Minibinder variants against a bacterial hemolysin

The site on this bacterial hemolysin is rich in arginine and lysine, and much of it lies in loops. A binder must accommodate their positive charges, the long hydrocarbon stems beneath them and the exposed backbone nearby.

Target sequence: MQYSSQWENASLTEAINRFAPNAKPVETSKGKVIYSNNKTGVSVVYDKNGNYFRIEDTTRPRGRNYLDINGNDMNNEIVNGKQRGRNRADYQKITHFNNTD

Starting binder, a helical protein of 82 residues: MTKSQKKLLKLAKELSPEELKIFLEIFSATLGDSLKIADSIKEAKEETAEDIVENFEDYGDTYGGDFKEFLKQYQEKLRKKQ

In silico complex, binder last:
């Protein structure tokens, strides 16, 4: 279950071409399709049931490893010139992408 | 304790000593990162528990598997980064 009305919108094809070009799709038993870039460690993770995707930096060992559409780390934010941990609900909203294709 | 800390404690109680060693490696690494931006040790511990639980839930949503499988995969990620 997801709250897709609050999520970002982006093209799956464009994300694959940018982050994991020429990746062979790998399907999981949970209905995910993973497009991996072995050179960068970045994967595009597509959920067939929800028709949405995330962009994961698999080189990071701990959680909140998802990126924005430009490949930026969203774990932290700048507030009044200071870095702080990003609110979890906000993180979820900006790292899930409804597929526009 | 927060909801995430309670869940993590419950999961950790089911671990063998060997599995607990893996968990502590992951917790320590995550806590170290959280301490860089937290205002207190209490806050860092809370954030660490939230991060680990979120990763476990994401792992299950993507691949399936239980907490023990998650810990082993997470440990491999930690070691590959070195």
């Amino acid at each position: 279950m997801q709250y897709s009305s609050q999520w970002e919108n982006a093209s799956l094809t464009e994300a694959i071409n940018r982050f994991a070009p020429n990746a062979k799709p790998v399907e999981t038993s949970k209905g995910k399709v993973i497009y991996s870039n072995n050179k960068t460690g970045v994967s595009v993770v597509y959920d067939k049931n929800g028709n949405y995707f995330r962009i994961e930096d698999t080189t990071r060992p701990r959680g909140r490893n998802y990126l924005d559409i430009n490949g930026n780390d969203m774990n932290n934010e700048i507030v009044n010139g200071k870095q702080r941990g990003r609110n979890r609900a906000d993180y979820q909203k900006i790292t899930h992408f409804n597929n526009t294709d | 304790m927060t909801k995430s800390q309670k869940k993590l404690l419950k999961l950790a109680k089911e671990l063998s000593p060997e599995e607990l060693k893996i968990f502590l490696e992951i917790f320590s690494a995550t806590l170290g990162d959280s301490l860089k931006i937290a205002d207190s040790i209490k806050e860092a511990k809370e954030e660490t528990a939230e991060d680990i639980v979120e990763n476990f839930e994401d792992y299950g949503d993507t691949y399936g598997g239980d907490f023990k499988e998650f810990l082993k995969q997470y440990q491999e990620k930690l070691r590959k980064k070195q």

Each reported effect rests on a model's assessment of a predicted interface, so structures and outcomes were computed, not measured. Mutations were made in the best binder so far, called the baseline.

Design 1. Variant D33P+E54N had far lower predicted affinity than the start. Binder Asp33 and Glu54 had formed salt bridges with target Arg62 and Arg88, respectively. The variant could not be placed reliably. Both charges were gone, and proline may also have disturbed helix 2.

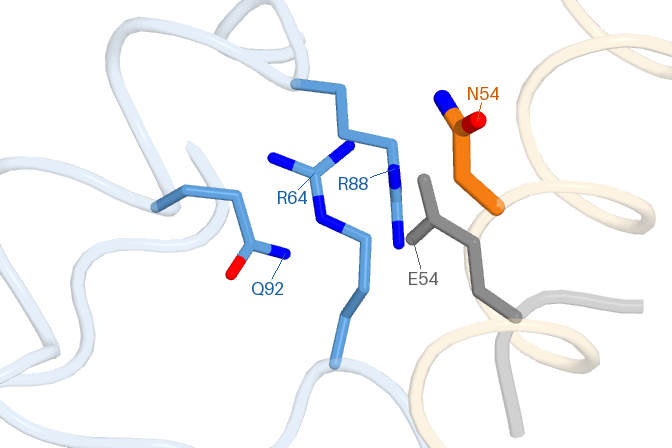
E54N near target Arg64, Arg88 and Gln92, with the old side chain gray, the new one orange and target residues blue. The close-ups each come from a single predicted structure, whose polar contacts are dashed; the description keeps to bonds found in a majority of the models.

Design 2. The T30N+K81N form was predicted to bind better and became the baseline. Binder Thr30 had only grazed target Arg62, whereas Asn30 packed against it and hydrogen-bonded to the backbone of target Gly63. Binder Asn81 kept the lysine's contact with target Pro61 and added a hydrogen bond to the backbone of target Thr59. Amides suit exposed loop backbone, and either mutation may have helped.

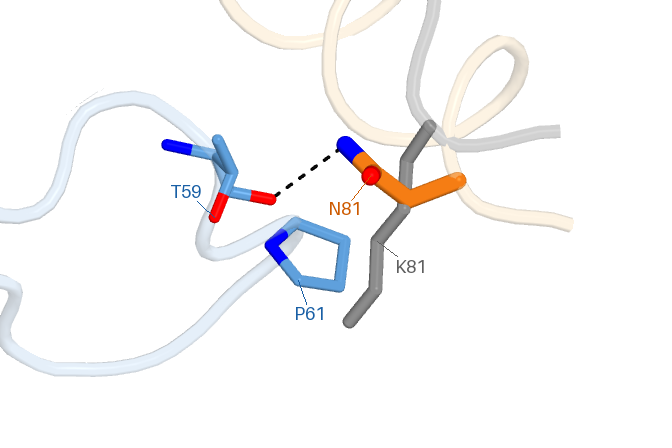
K81N beside target Thr59 and Pro61.

Design 3. Given E54M+D58N, the model expected greatly diminished binding. Binder Glu54 had paired with target Arg88 and hydrogen-bonded to target Gln92, while binder Asp58 had paired with target Arg54 and rested on target Tyr66. No dependable complex emerged, and the effects of the two lost acids could not be separated.

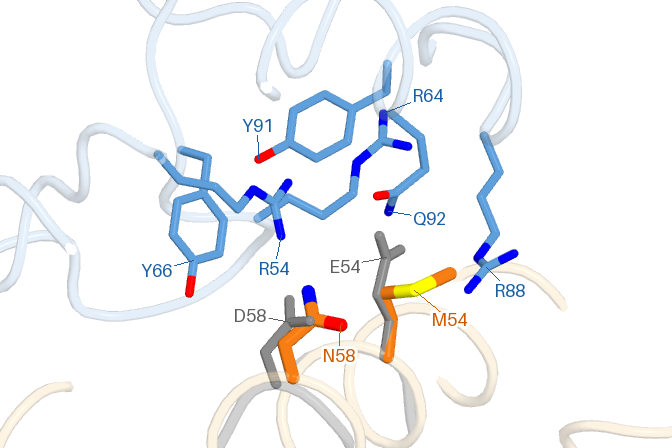
E54M+D58N laid onto the earlier pose, near target Arg54, Tyr66, Arg88 and Gln92.

Design 4. Y63W+K77N produced much weaker predicted binding. Binder Tyr63 had lain against target Thr28 and Ile34, and binder Lys77 had hydrogen-bonded to the backbone of target Arg60. The new geometry was uncertain, but tryptophan may have been too bulky or asparagine too short.

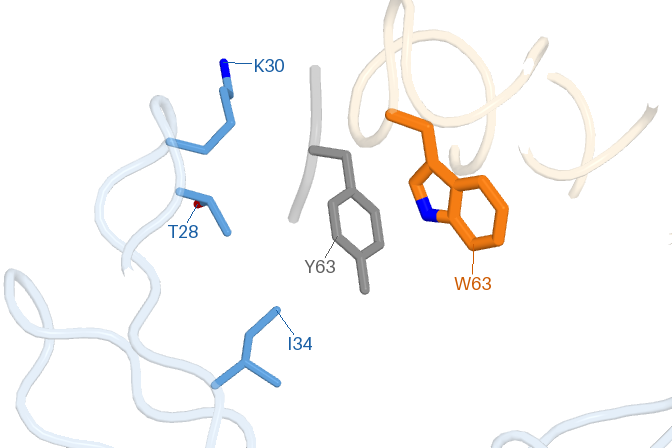
Y63W laid onto the earlier pose, near target Thr28, Lys30 and Ile34.

Design 5. Variant A29L+Y74R had far lower modelled affinity than the baseline. Binder Ala29 had brushed target Arg62, while binder Tyr74 had packed against that arginine and bonded to the backbone of target Gly63. With no trustworthy pose, crowding by leucine and repulsion between arginines remained conjectures.

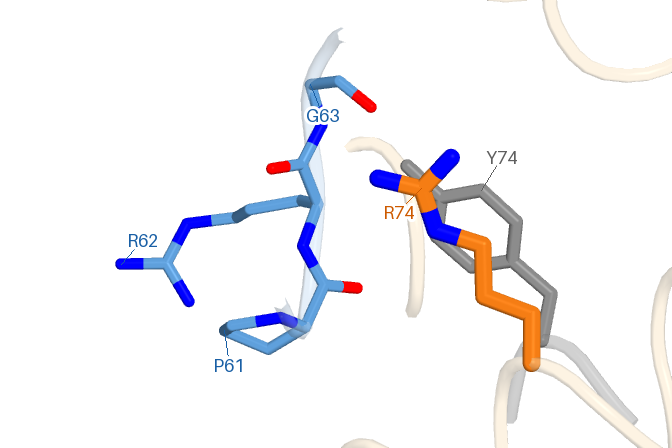
Y74R laid onto the earlier pose, near target Pro61, Arg62 and Gly63.

Design 6. The N30R+E54M form performed on a par with the baseline in the prediction and was not kept. Binder Arg30 lost the asparagine's bond to target Gly63 and most contact with target Arg62. Binder Met54 traded the glutamate's polar contacts for packing against target Arg64, Arg88 and Tyr91. Elsewhere, binder Thr62, Tyr63 and Lys77 gained hydrogen bonds, while Thr62 lost its packing against target Lys32. Gains and losses may have cancelled.

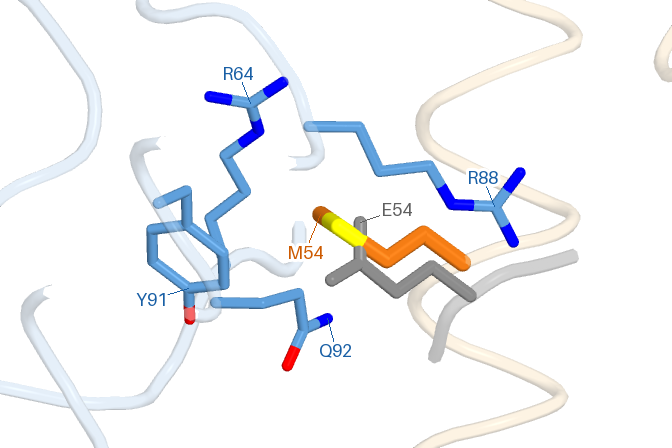
E54M among target Arg64, Arg88, Tyr91 and Gln92.

Design 7. Given E50K+Y74R, expected binding fell sharply. Binder Glu50 had rested against target Arg88, and binder Tyr74 against target Arg62. The model found no convincing arrangement, plausibly because both mutations put positive charge beside target arginines.

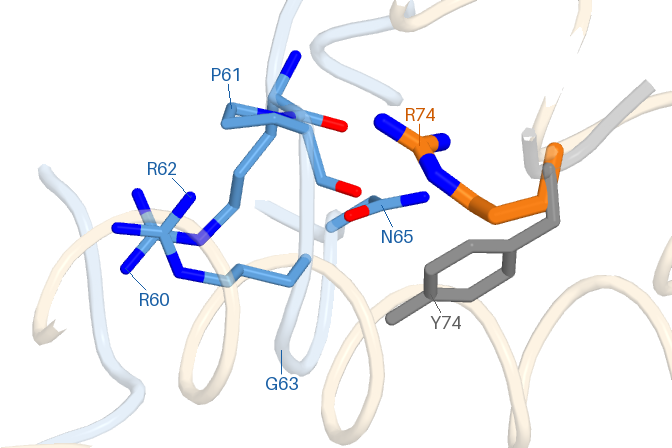
Y74R laid onto the earlier pose, near target Arg60, Pro61, Arg62 and Gly63.

Design 8. D61L+Y63L produced much weaker computed binding. Binder Asp61 had lightly touched target Lys30 and Lys32, and binder Tyr63 had covered target Thr28 and Ile34. The leucines' contacts could not be established, but losing either the charge attraction or the ring's broad surface might have mattered.

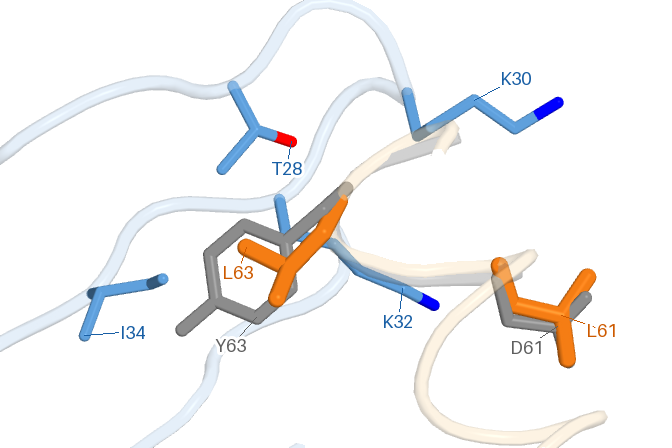
D61L+Y63L laid onto the earlier pose, near target Thr28, Lys30, Lys32 and Ile34.

Design 9. Variant D39N+L78D had far lower predicted affinity. Binder Asp39 had formed a salt bridge with target Lys82, and binder Leu78 had packed against target Pro61 and Arg62. The pose was unresolved. One mutation removed a paired charge, and the other put a charge where nonpolar contact with proline was probably preferable.

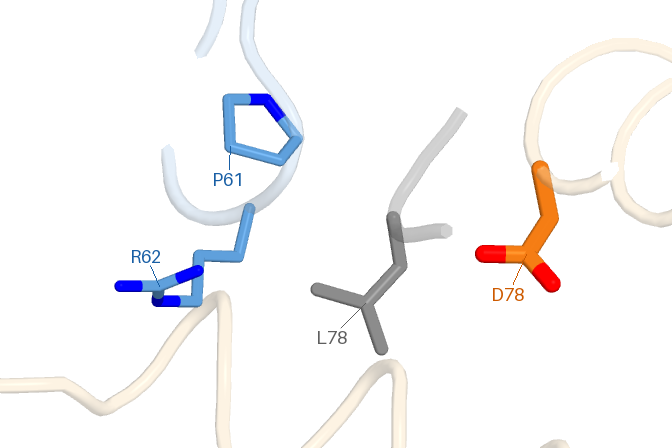
L78D laid onto the earlier pose, near target Pro61 and Arg62.

Design 10. The D33Q+T62Y form performed far worse than the baseline in the model. Binder Asp33 had paired with target Arg62, while binder Thr62 had made a backbone hydrogen bond to target Thr28 and leaned on target Lys32. Glutamine cannot form a salt bridge, and tyrosine may have crowded the target strands, though no reliable structure confirmed this.

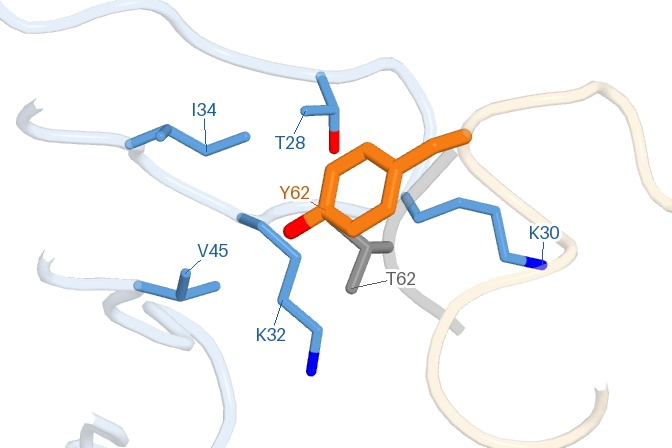
T62Y laid onto the earlier pose, near target Thr28, Lys32, Ile34 and Val45.

Design 11. Given N55L+N81A, the model expected severely diminished binding. Binder Asn55 and Asn81 had hydrogen-bonded to the target backbone at Gly63 and Thr59, respectively. Neither new side chain can make such bonds, which may explain why the binder found no clear placement.

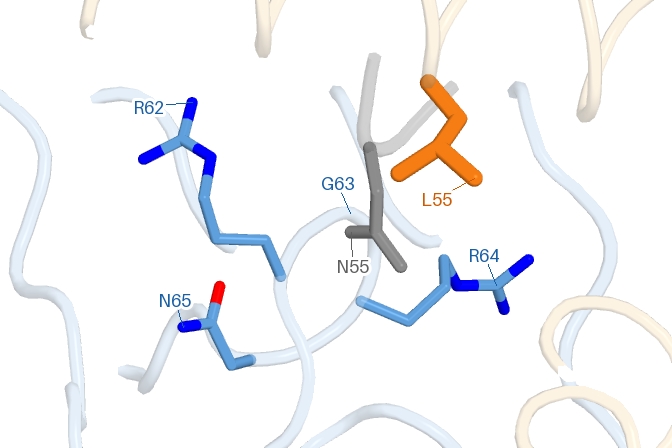
N55L beside target Arg62, Gly63, Arg64 and Asn65.

Design 12. I37Q+Y63L produced far weaker modelled binding. Binder Ile37 had skimmed target Asn76 and Gln83 through Gly85, and the variant's contacts were indeterminate. As in design 8, the ring against target Thr28 and Ile34 was removed, which cast suspicion on Y63L without isolating it.

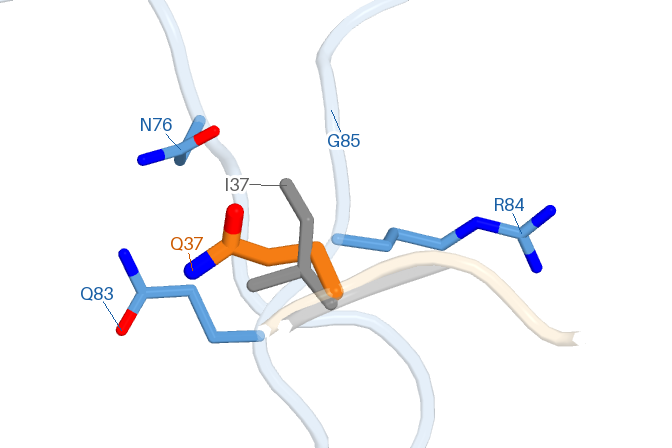
I37Q laid onto the earlier pose, near target Asn76, Gln83, Arg84 and Gly85.

Design 13. Variant I37V+E54M had far higher predicted affinity and became the baseline. Where isoleucine had scarcely made contact, binder Val37 packed against target Gln83 and Arg84 and formed a backbone hydrogen bond to the latter, perhaps because its smaller size allowed a closer approach. Binder Met54 again exchanged polar contacts for packing against target Arg64, Arg88 and Tyr91, whose stems and ring can suit a flexible nonpolar chain. Binder Asp51 and Asn81 gained packing against target Arg64 and Thr59, respectively, while binder Tyr74 came off target Arg62. Neither mutation was tested alone.

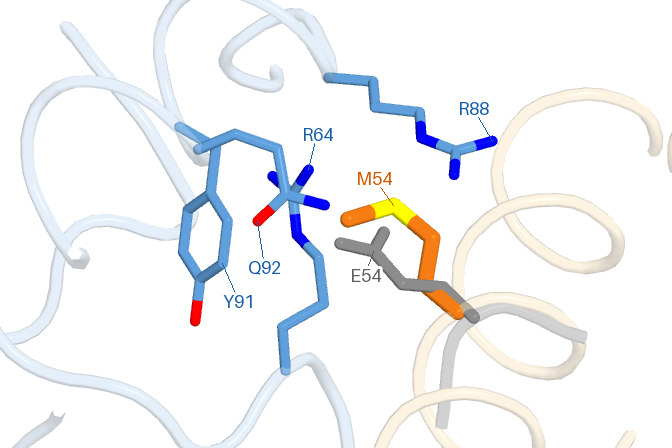
E54M among target Arg64, Arg88, Tyr91 and Gln92.

Design 14. The A29G+N55E form was predicted to perform far worse than this baseline. Binder Ala29 had packed against target Arg62, and binder Asn55 had bonded to the backbone of target Gly63. No firm pose resulted. Glycine may have loosened the helix, and glutamate, although opposite in charge to the site, lacks the amide's hydrogen-bond donor.

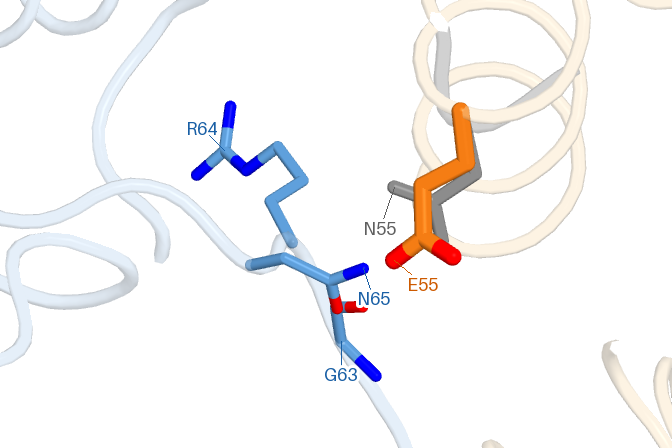
N55E laid onto the earlier pose, near target Gly63, Arg64 and Asn65.

Design 15. Given G60W+T62S, expected binding dropped steeply. Binder Gly60 had just reached target Lys30, and binder Thr62 had engaged target Thr28 and Lys32. Tryptophan may not have fitted, or threonine's methyl group may have been missed, but the complex was too uncertain to tell.

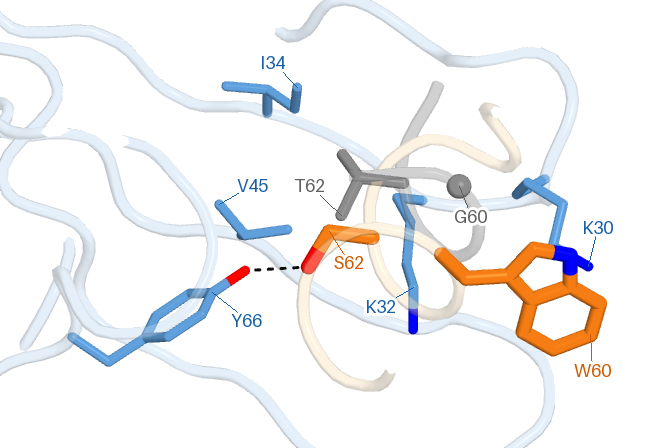
G60W+T62S near target Lys30, Lys32, Ile34 and Tyr66.

Design 16. E47L+M54F produced weaker predicted binding. Binder Glu47 had grazed target Gly85, and Leu47 made no lasting contact. Binder Phe54 kept only target Arg88 among methionine's partners, and binder Glu50 lost its packing against that arginine. A rigid ring may have followed this surface less well than methionine.

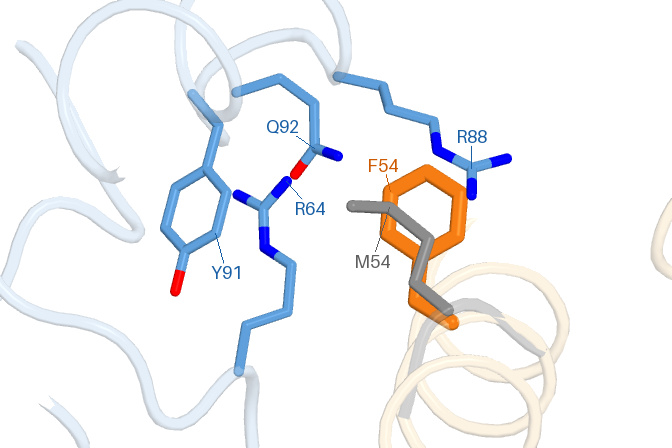
M54F among target Arg64, Arg88, Tyr91 and Gln92.

Design 17. Variant D39N+N55Q had far lower computed affinity. Binder Asn39 lost the aspartate's salt bridges to target Lys82 and Arg84. Binder Gln55 lay against target Gly63 and Arg64 but lacked the earlier hydrogen bond to the backbone. Binder Tyr74 regained contact with that loop, while binder Ala29, Asn30 and Thr62 lost packing. Either the missing charge or the longer amide could have been responsible.

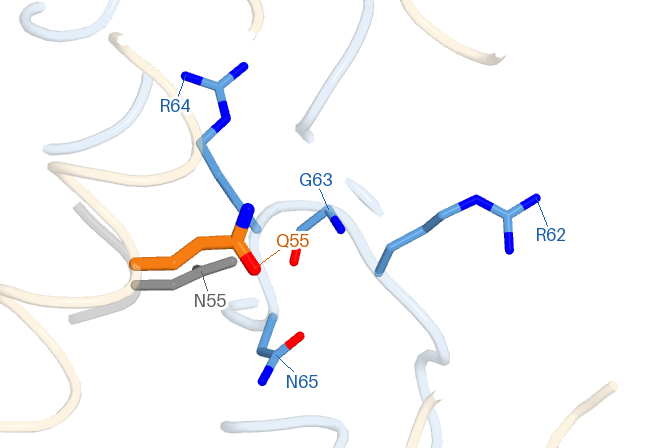
N55Q beside target Arg62, Gly63, Arg64 and Asn65.

Design 18. The E57Y+D61S form was modelled as binding far worse than the baseline. Binder Glu57 had formed a salt bridge with target Arg88, and binder Asp61 had sat at the edge of target Lys30 and Lys32. The variant could not be positioned with confidence, possibly because removing both acids reduced its attraction to the site.

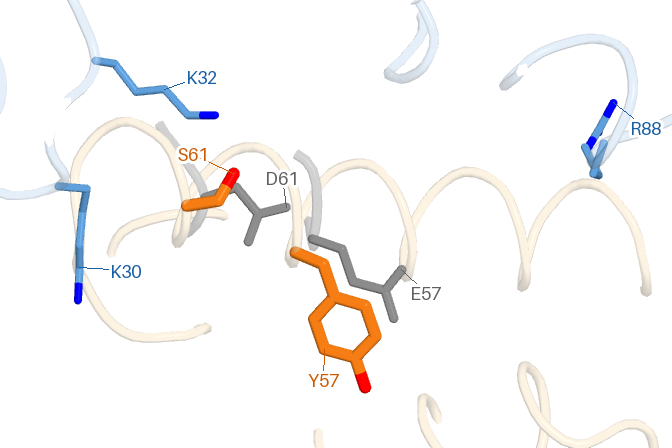
E57Y+D61S near target Lys30, Lys32 and Arg88.

Design 13 was the best overall, carrying T30N+I37V+E54M+K81N, and was predicted to bind far better than the start.

Final sequence: MTKSQKKLLKLAKELSPEELKIFLEIFSANLGDSLKVADSIKEAKEETAEDIVMNFEDYGDTYGGDFKEFLKQYQEKLRKNQ

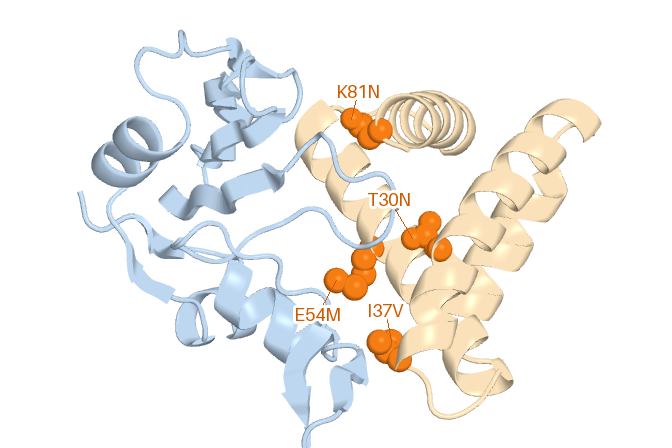
The final complex, with the target pale blue, the binder pale orange and side chains that differ from the start as orange spheres.

Because mutations came in pairs, preferences at single positions remained inferences. The predictions favored acids facing the target's basic residues: binder Asp33 at target Arg62, Asp39 at target Lys82 and Arg84, Glu57 at target Arg88, and Asp58 at target Arg54. Binder Glu43 and Asp51 also formed salt bridges but were never varied. Asparagines at binder positions 30, 55 and 81 were favored for bonding to the target's loop backbone.

For packing, the predictions favored compact side chains at binder Ala29, Val37 and Thr62, an aromatic Tyr63, a nonpolar Leu78 against target Pro61, and a flexible Met54 across target Arg64, Arg88 and Tyr91. They generally disfavored designs that added positive charge beside target arginines, put proline or glycine into helix 2, added bulk at binder positions 60, 62 or 63, or removed an acid without supplying new packing.